Biochemist: The target is the bacterial RNA-binding protein KhpA.

Target sequence: MKELVEYIAQSLVDHPDQVRVTEEISDDQIKFRLSVAPEDLGKVIGVGGQVIHSIRNVVQAGGLKENKRVQIEAVKGGSDLVSN

Starting minibinder: SMSLEDENFVKGFREAANLIRAAYGKPPSPRSEKVVDRFVEKAKKEPDASVKDMLEYLKELRKVVEND

This is the structural model for those sequences.
């Protein structure tokens, strides 16, 4: 499912090379953190959150096939790696 | 016959297809709808249609949409 999230996000953004997906697996849940270039965040969220809502629906449908409940959030990339 | 889980899986694929079409500024076309129809038929005939299958069909869809 990680690869599915990556592919969809890469298809939507101007900087597909900056798309990163991490996963946190617990009992029956997977939480995906979708990192995109800062200027691409709006493309992944969409007007009124319509795009991220559709992405969530897609991956939740896939998660049911694997008996997992799926959460997804989008974050700005690059800046998360900055340390003092 | 398809289960509710499989119906949601097909719906999810259609949503992903629409996201890709919108990203390329392309309406549905006969060629891109053919890819969607093939995925739907696979999901109906094969109870083990998987996320990997969805990914493969989305890759094909994107190539078709890019050339529409």
């Amino acid at each position: 499912m990680k690869e599915l999230v990556e592919y969809i996000a890469q298809s939507l953004v101007d900087h597909p090379d900056q798309v990163r997906v991490t996963e946190e697996i617990s009992d029956d849940q997977i939480k995906f953190r979708l990192s995109v270039a800062p200027e691409d965040l709006g493309k992944v969220i969409g007007v009124g959150g319509q795009v991220i809502h559709s992405i969530r629906n897609v991956v939740q449908a896939g998660g049911l096939k694997e008996n997992k409940r799926v959460q997804i959030e989008a974050v700005k990339g690059g800046s998360d790696l900055v340390s003092n | 016959s398809m289960s509710l889980e499989d119906e949601n899986f097909v719906k999810g694929f259609r949503e992903a297809a629409n996201l890709i079409r919108a990203a390329y500024g392309k309406p549905p076309s006969p060629r891109s709808e053919k890819v969607v129809d093939r995925f739907v038929e696979k999901a109906k005939k094969e109870p083990d249609a998987s996320v990997k299958d969805m990914l493969e069909y989305l890759k094909e869809l994107r190539k078709v949409v890019e050339n529409d």

Structural biologist: All the structures here are computer models, and every effect on binding is predicted from them rather than measured.

Biochemist: The first step is Gly12Met, in helix 1 of the binder. What happens?

Structural biologist: It is predicted to impair binding. Gly12 only grazes the target's Val58, whereas methionine rests against Val58 and Ala61. Meanwhile, binder residues Phe9 and Val51 both lose contact with target Gly62. The added side chain may be wedging the surfaces apart, so glycine stays.

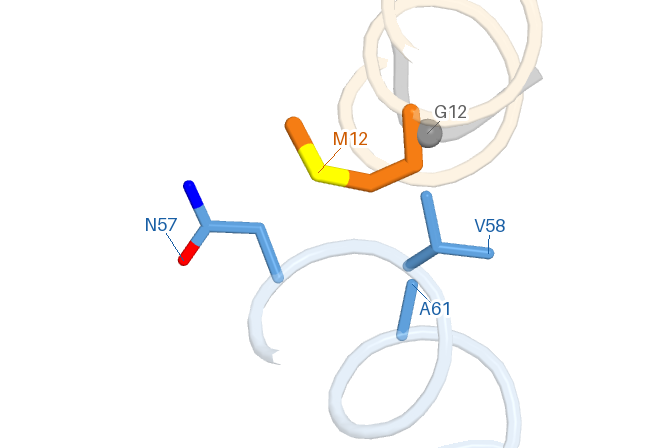
Gly12Met is shown with the old residue in gray, the new one in orange, and the target's Asn57, Val58 and Ala61 in blue. Throughout, dashed lines are the polar contacts of just the one model drawn; only those that persist from model to model count as bonds in the text.

Biochemist: What about Ile20Val, further along that helix?

Structural biologist: That gives a predicted loss, and isoleucine is retained. Either residue makes only glancing contact with the target's Ser11, so the contacts don't explain why removing a methyl group matters.

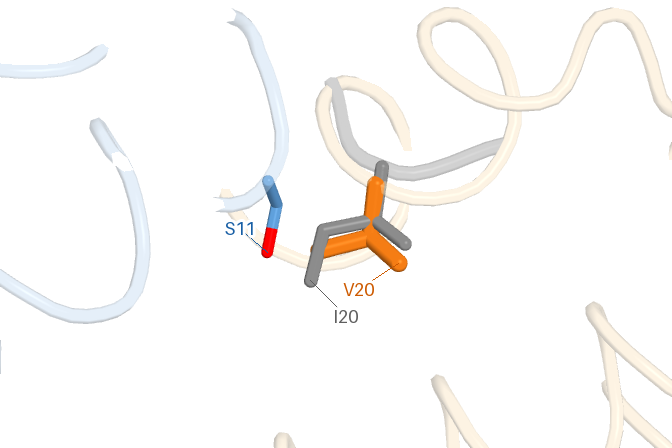
Ile20Val is shown beside the target's Ser11.

Biochemist: How does Phe9Leu fare, also in helix 1?

Structural biologist: It is predicted to be neutral. The phenylalanine ring lies against the target's Ala61, Gly62 and Lys65, while the smaller leucine just reaches Ala61. The ring's broader packing seems dispensable here, but with nothing gained, Phe9 remains.

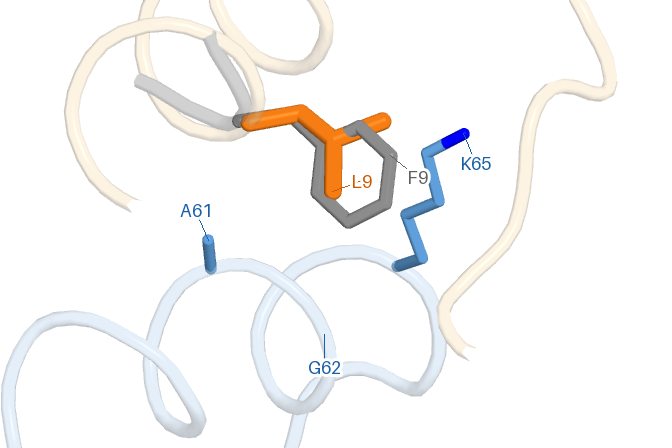
Phe9Leu is shown with target residues Ala61, Gly62 and Lys65.

Biochemist: And Val51Tyr, in the binder's helix 3?

Structural biologist: Predicted binding is about the same, so valine stays. Tyrosine keeps valine's contacts with target Met1 and Gly62 but gives up Leu4. Elsewhere, target Lys65 loses its salt bridge to binder Asp6 and its packing with Phe9, and binder Glu15 loses its hydrogen bond to target Asn57. It isn't clear what offsets those losses.

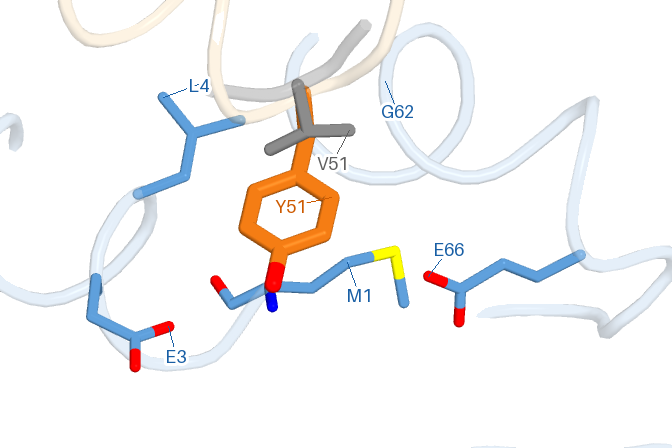
Val51Tyr is shown with the target's Met1, Glu3, Leu4, Gly62 and Glu66.

Biochemist: Back in helix 1, what does Gly12Trp do?

Structural biologist: It causes a large predicted loss. Where glycine merely brushes target Val58, the indole covers Asn57, Val58 and Ala61. But the binder's Asp6 no longer pairs with target Lys65, its Phe9 leaves Gly62, and its Glu15 drops the hydrogen bond to Asn57. As with methionine, extra local contact appears to come at the expense of the surrounding fit.

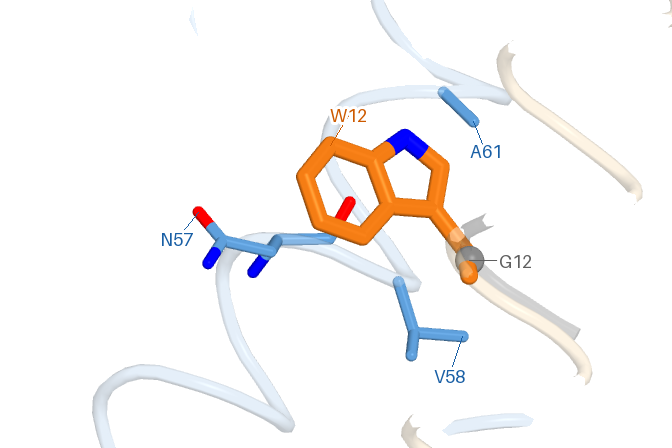
Gly12Trp is shown alongside target residues Asn57, Val58 and Ala61.

Biochemist: What is the effect of Leu19Trp, in the same helix?

Structural biologist: The predicted effect is strongly negative. Leu19 sits against the target's Val51 and Ser54, but the tryptophan variant can't be placed reliably, so I can't describe its contacts. Plausibly, a site that suits leucine has no room for a broad, rigid ring. The starting sequence is still the best design so far.

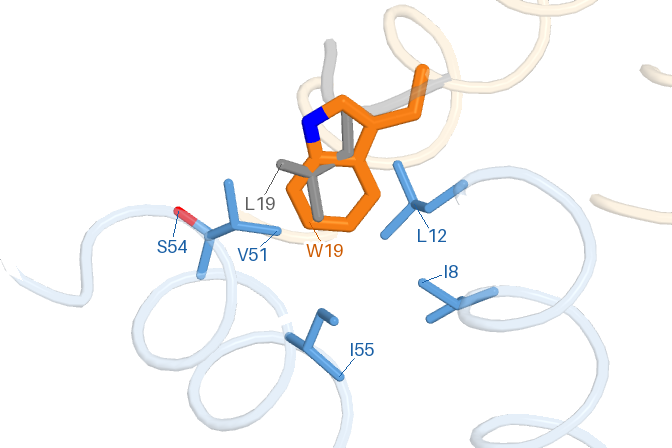
Leu19Trp is shown with the target's Ile8, Leu12, Val51, Ser54 and Ile55.

Biochemist: The next step is Ala49Val, in a binder loop. How does it compare?

Structural biologist: It is predicted to improve binding and is carried forward. Both alanine and valine hydrogen-bond to the target's Lys65 through their backbone, so no new contact accounts for the gain. The branched side chain might steady the loop, though that is conjecture.

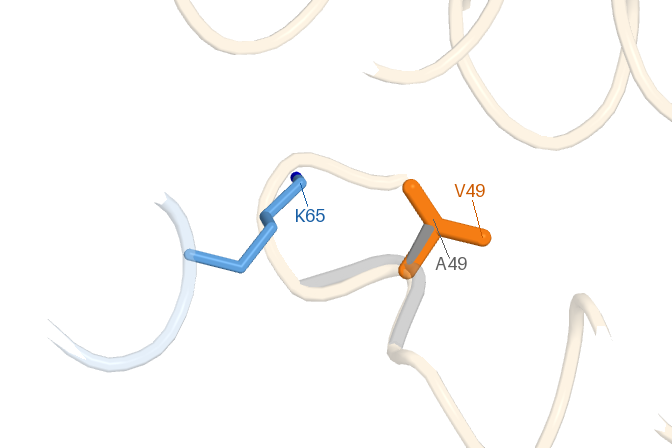
Ala49Val is shown next to the target's Lys65.

Biochemist: With Val49 in place, what comes of Glu5Ala in helix 1?

Structural biologist: There is essentially no predicted change. In this background Glu5 only skims the target's Leu64, and alanine settles against it more fully. Trading a charge for a small hydrophobic contact seems to bring no net advantage, so glutamate is kept.

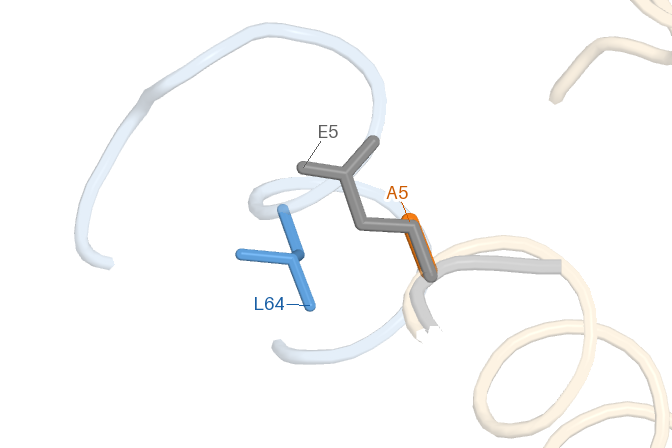
Glu5Ala is shown with target residue Leu64.

Biochemist: Lys34Glu reverses a charge in the binder's helix 2. Does that matter?

Structural biologist: The substitution is predicted to be neutral and isn't adopted. Neither lysine nor glutamate makes lasting contact with the target, which probably explains why either charge is tolerated.

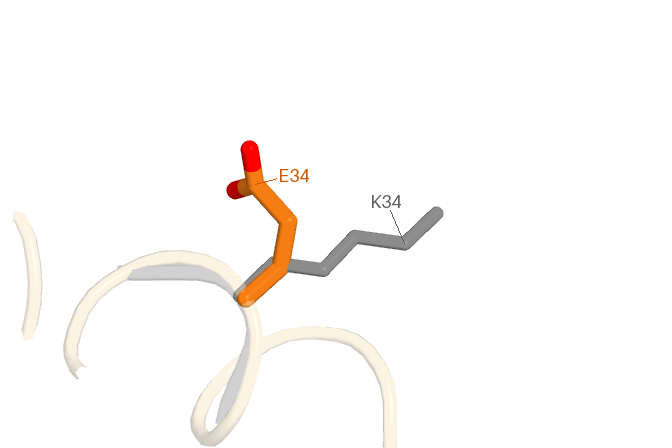
Lys34Glu is shown with no target residue near enough to be drawn.

Biochemist: How about Leu55Phe, in helix 3?

Structural biologist: That variant is a poorer predicted binder than the best design so far, so leucine stays. Both side chains lie against the target's Glu3, Leu4 and Tyr7. The unchanged partners offer no explanation, although a flat ring may fit among them less comfortably than a branched aliphatic chain.

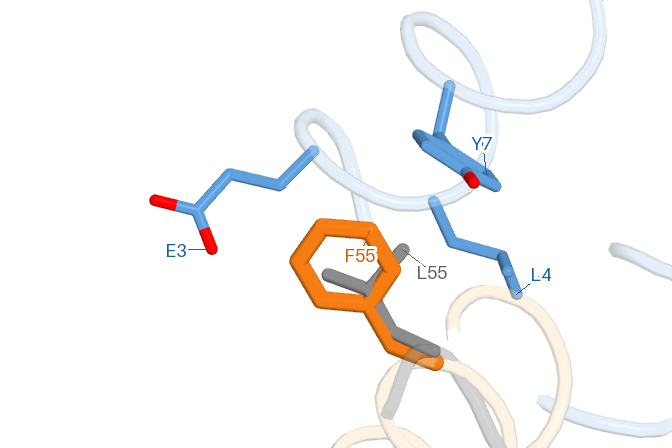
Leu55Phe is shown with the target's Glu3, Leu4 and Tyr7.

Biochemist: What happens with Asp6Asn, in helix 1?

Structural biologist: It is predicted to be beneficial, and it joins Val49 in the best design so far. Aspartate's salt bridge with target Lys65 becomes a hydrogen bond from asparagine, and the binder's Glu5 now forms a salt bridge with that lysine. So the lysine keeps a charged partner and acquires a neutral one. An acid beside an amide may suit it better than adjacent acids, which repel each other.

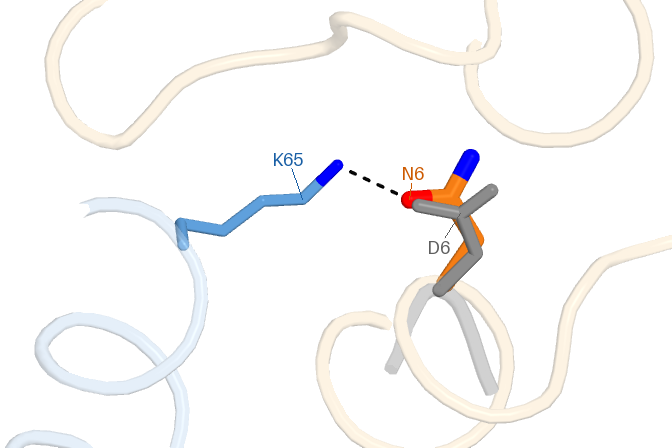
Asp6Asn is shown beside target residue Lys65.

Biochemist: And Asn8Val, two residues along?

Structural biologist: This step brings a predicted gain and is kept too. Asparagine hardly reaches the target's Ala61 and Leu64, whereas valine nestles against both. A nonpolar side chain is a natural match for that hydrophobic patch, which likely outweighs the loss of contact between binder Leu58 and target Ile8.

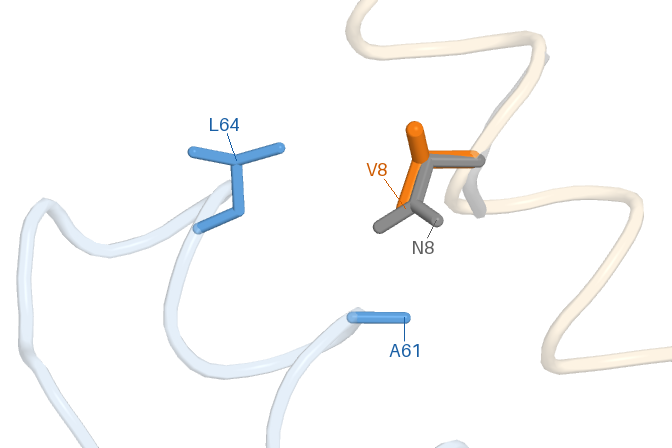
Asn8Val is shown with the target's Ala61 and Leu64.

Biochemist: What does Ala16Val do, in the same helix?

Structural biologist: It is predicted to impair binding severely, so alanine is retained. Ala16 rests on target Val58, but valine meets target Ile8 instead. Binder Glu15, Leu19 and Ile20 gain packing with target Ser54, Leu12 and Ser11, respectively. However, binder Glu5 loses its salt bridge to target Lys65, and binder Val8 and Glu15 lose packing with target Leu64 and Asn57. That pattern suggests the extra bulk shifts helix 1 out of its favored position.

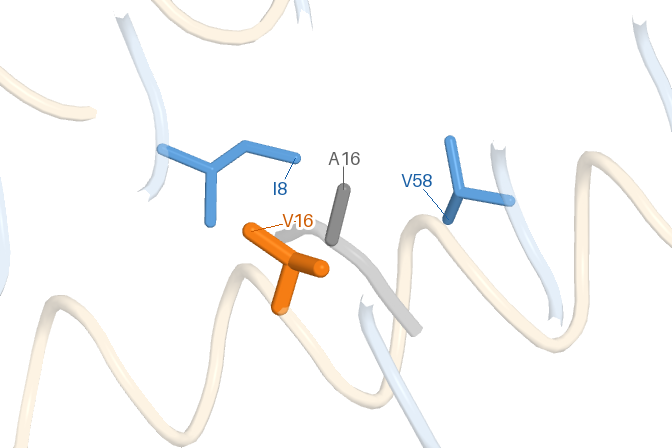
Ala16Val is shown with target residues Ile8 and Val58.

Biochemist: How does Gly12Tyr, in helix 1, compare with the best design so far?

Structural biologist: It is a much poorer predicted binder. Glycine here lightly touches target Val58 and Ala61, while tyrosine presses on Asn57 and Val58. Binder Glu15 gains packing with target Ser54, but binder Glu5 and Asn6 lose their polar links to target Lys65, and binder Val8 comes away from target Leu64. Together with methionine and tryptophan, this suggests the helix passes too close to the target for a large side chain. Glycine stays.

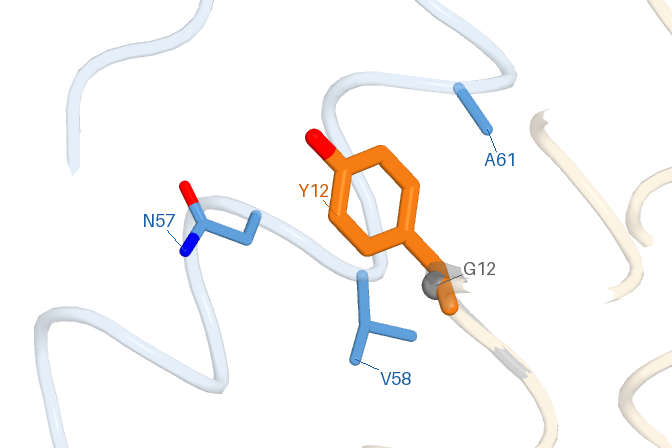
Gly12Tyr is shown with the target's Asn57, Val58 and Ala61.

Biochemist: What about Pro47Tyr, in the loop before the binder's helix 3?

Structural biologist: The predicted loss is large, and proline is kept. Its backbone hydrogen-bonds to target Lys65, which tyrosine scarcely touches. Binder Glu5 also loses both its packing and its salt bridge with that lysine, although binder Leu58 regains target Ile8. Proline's restricted backbone may hold the loop in the shape that receives the lysine.

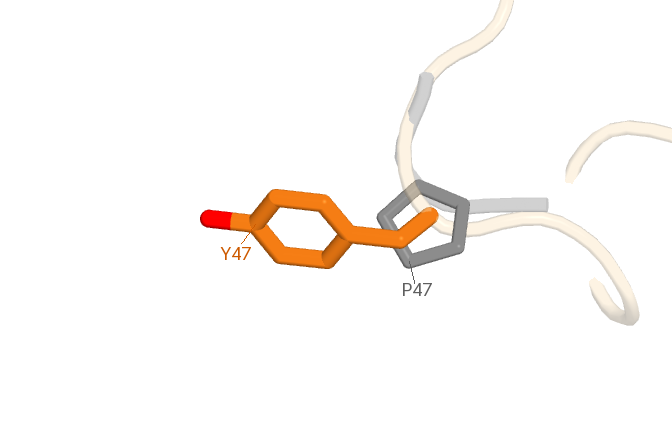
Pro47Tyr is shown without target residues, as none lies close enough to be drawn.

Biochemist: And Asn6Gly, back in helix 1?

Structural biologist: It is predicted to be highly deleterious, so asparagine remains. The hydrogen bond to target Lys65 disappears, and glycine makes no stable contact in its place. Binder Glu5 loses its packing and salt bridge with the same lysine, and binder Val51 leaves target Gly62. New packing of binder Glu15 and Leu58 against target Ser54 and Ile8 apparently can't compensate. Removing the amide probably unravels the polar network, and glycine may also loosen the helix.

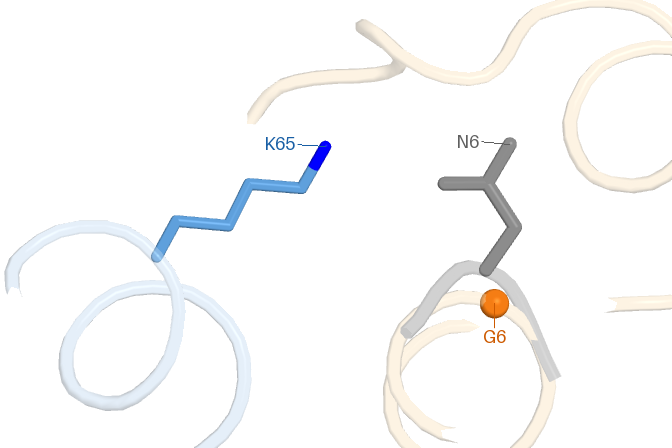
Asn6Gly is shown next to the target's Lys65.

Biochemist: Which design comes out best overall?

Structural biologist: The one carrying Asp6Asn/Asn8Val/Ala49Val, which is predicted to bind far better than the starting design.

Its sequence is: SMSLENEVFVKGFREAANLIRAAYGKPPSPRSEKVVDRFVEKAKKEPDVSVKDMLEYLKELRKVVEND

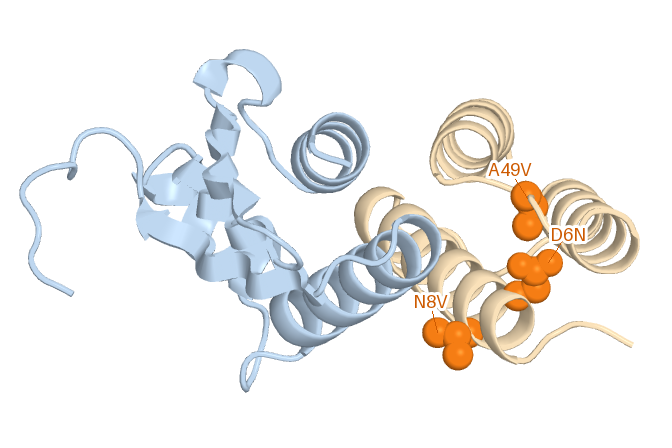
The whole final complex is shown with the target in pale blue, the binder in pale orange, and the side chains that differ from the start as orange spheres.

Biochemist: So what does this target want from a binder?

Structural biologist: The predictions favor a polar network around the target's Lys65. The binder supplies a salt bridge from Glu5, a hydrogen bond from Asn6, and backbone hydrogen bonds from Pro47 and Val49. Asparagine is preferred to aspartate or glycine at position 6, proline to tyrosine at 47, and valine to alanine at 49. Alanine is tolerated at 5, but that comparison comes before Glu5 forms its salt bridge.

Along helix 1, they favor close, mostly nonpolar packing: binder Val8 on target Ala61 and Leu64, binder Ala16 on target Val58, and binder Leu19 on target Val51, Ser54 and Ile55. The binder's Glu15 adds hydrogen bonds to target Ser54 and Asn57. Position 9 accepts phenylalanine or leucine, while 20 does better with isoleucine than valine.

In the modelled helix 3, binder Val51 and Met54 cover target Leu4, and binder Leu55, Leu58, Lys59 and Arg62 surround target Tyr7. Of these, only 51 and 55 are varied, and an aromatic ring improves neither.

Above all, the predictions argue against adding bulk at binder positions 12, 16 and 19, where glycine, alanine and leucine are favored, and against stripping away the hydrogen bonds that positions 6 and 47 offer the target's Lys65.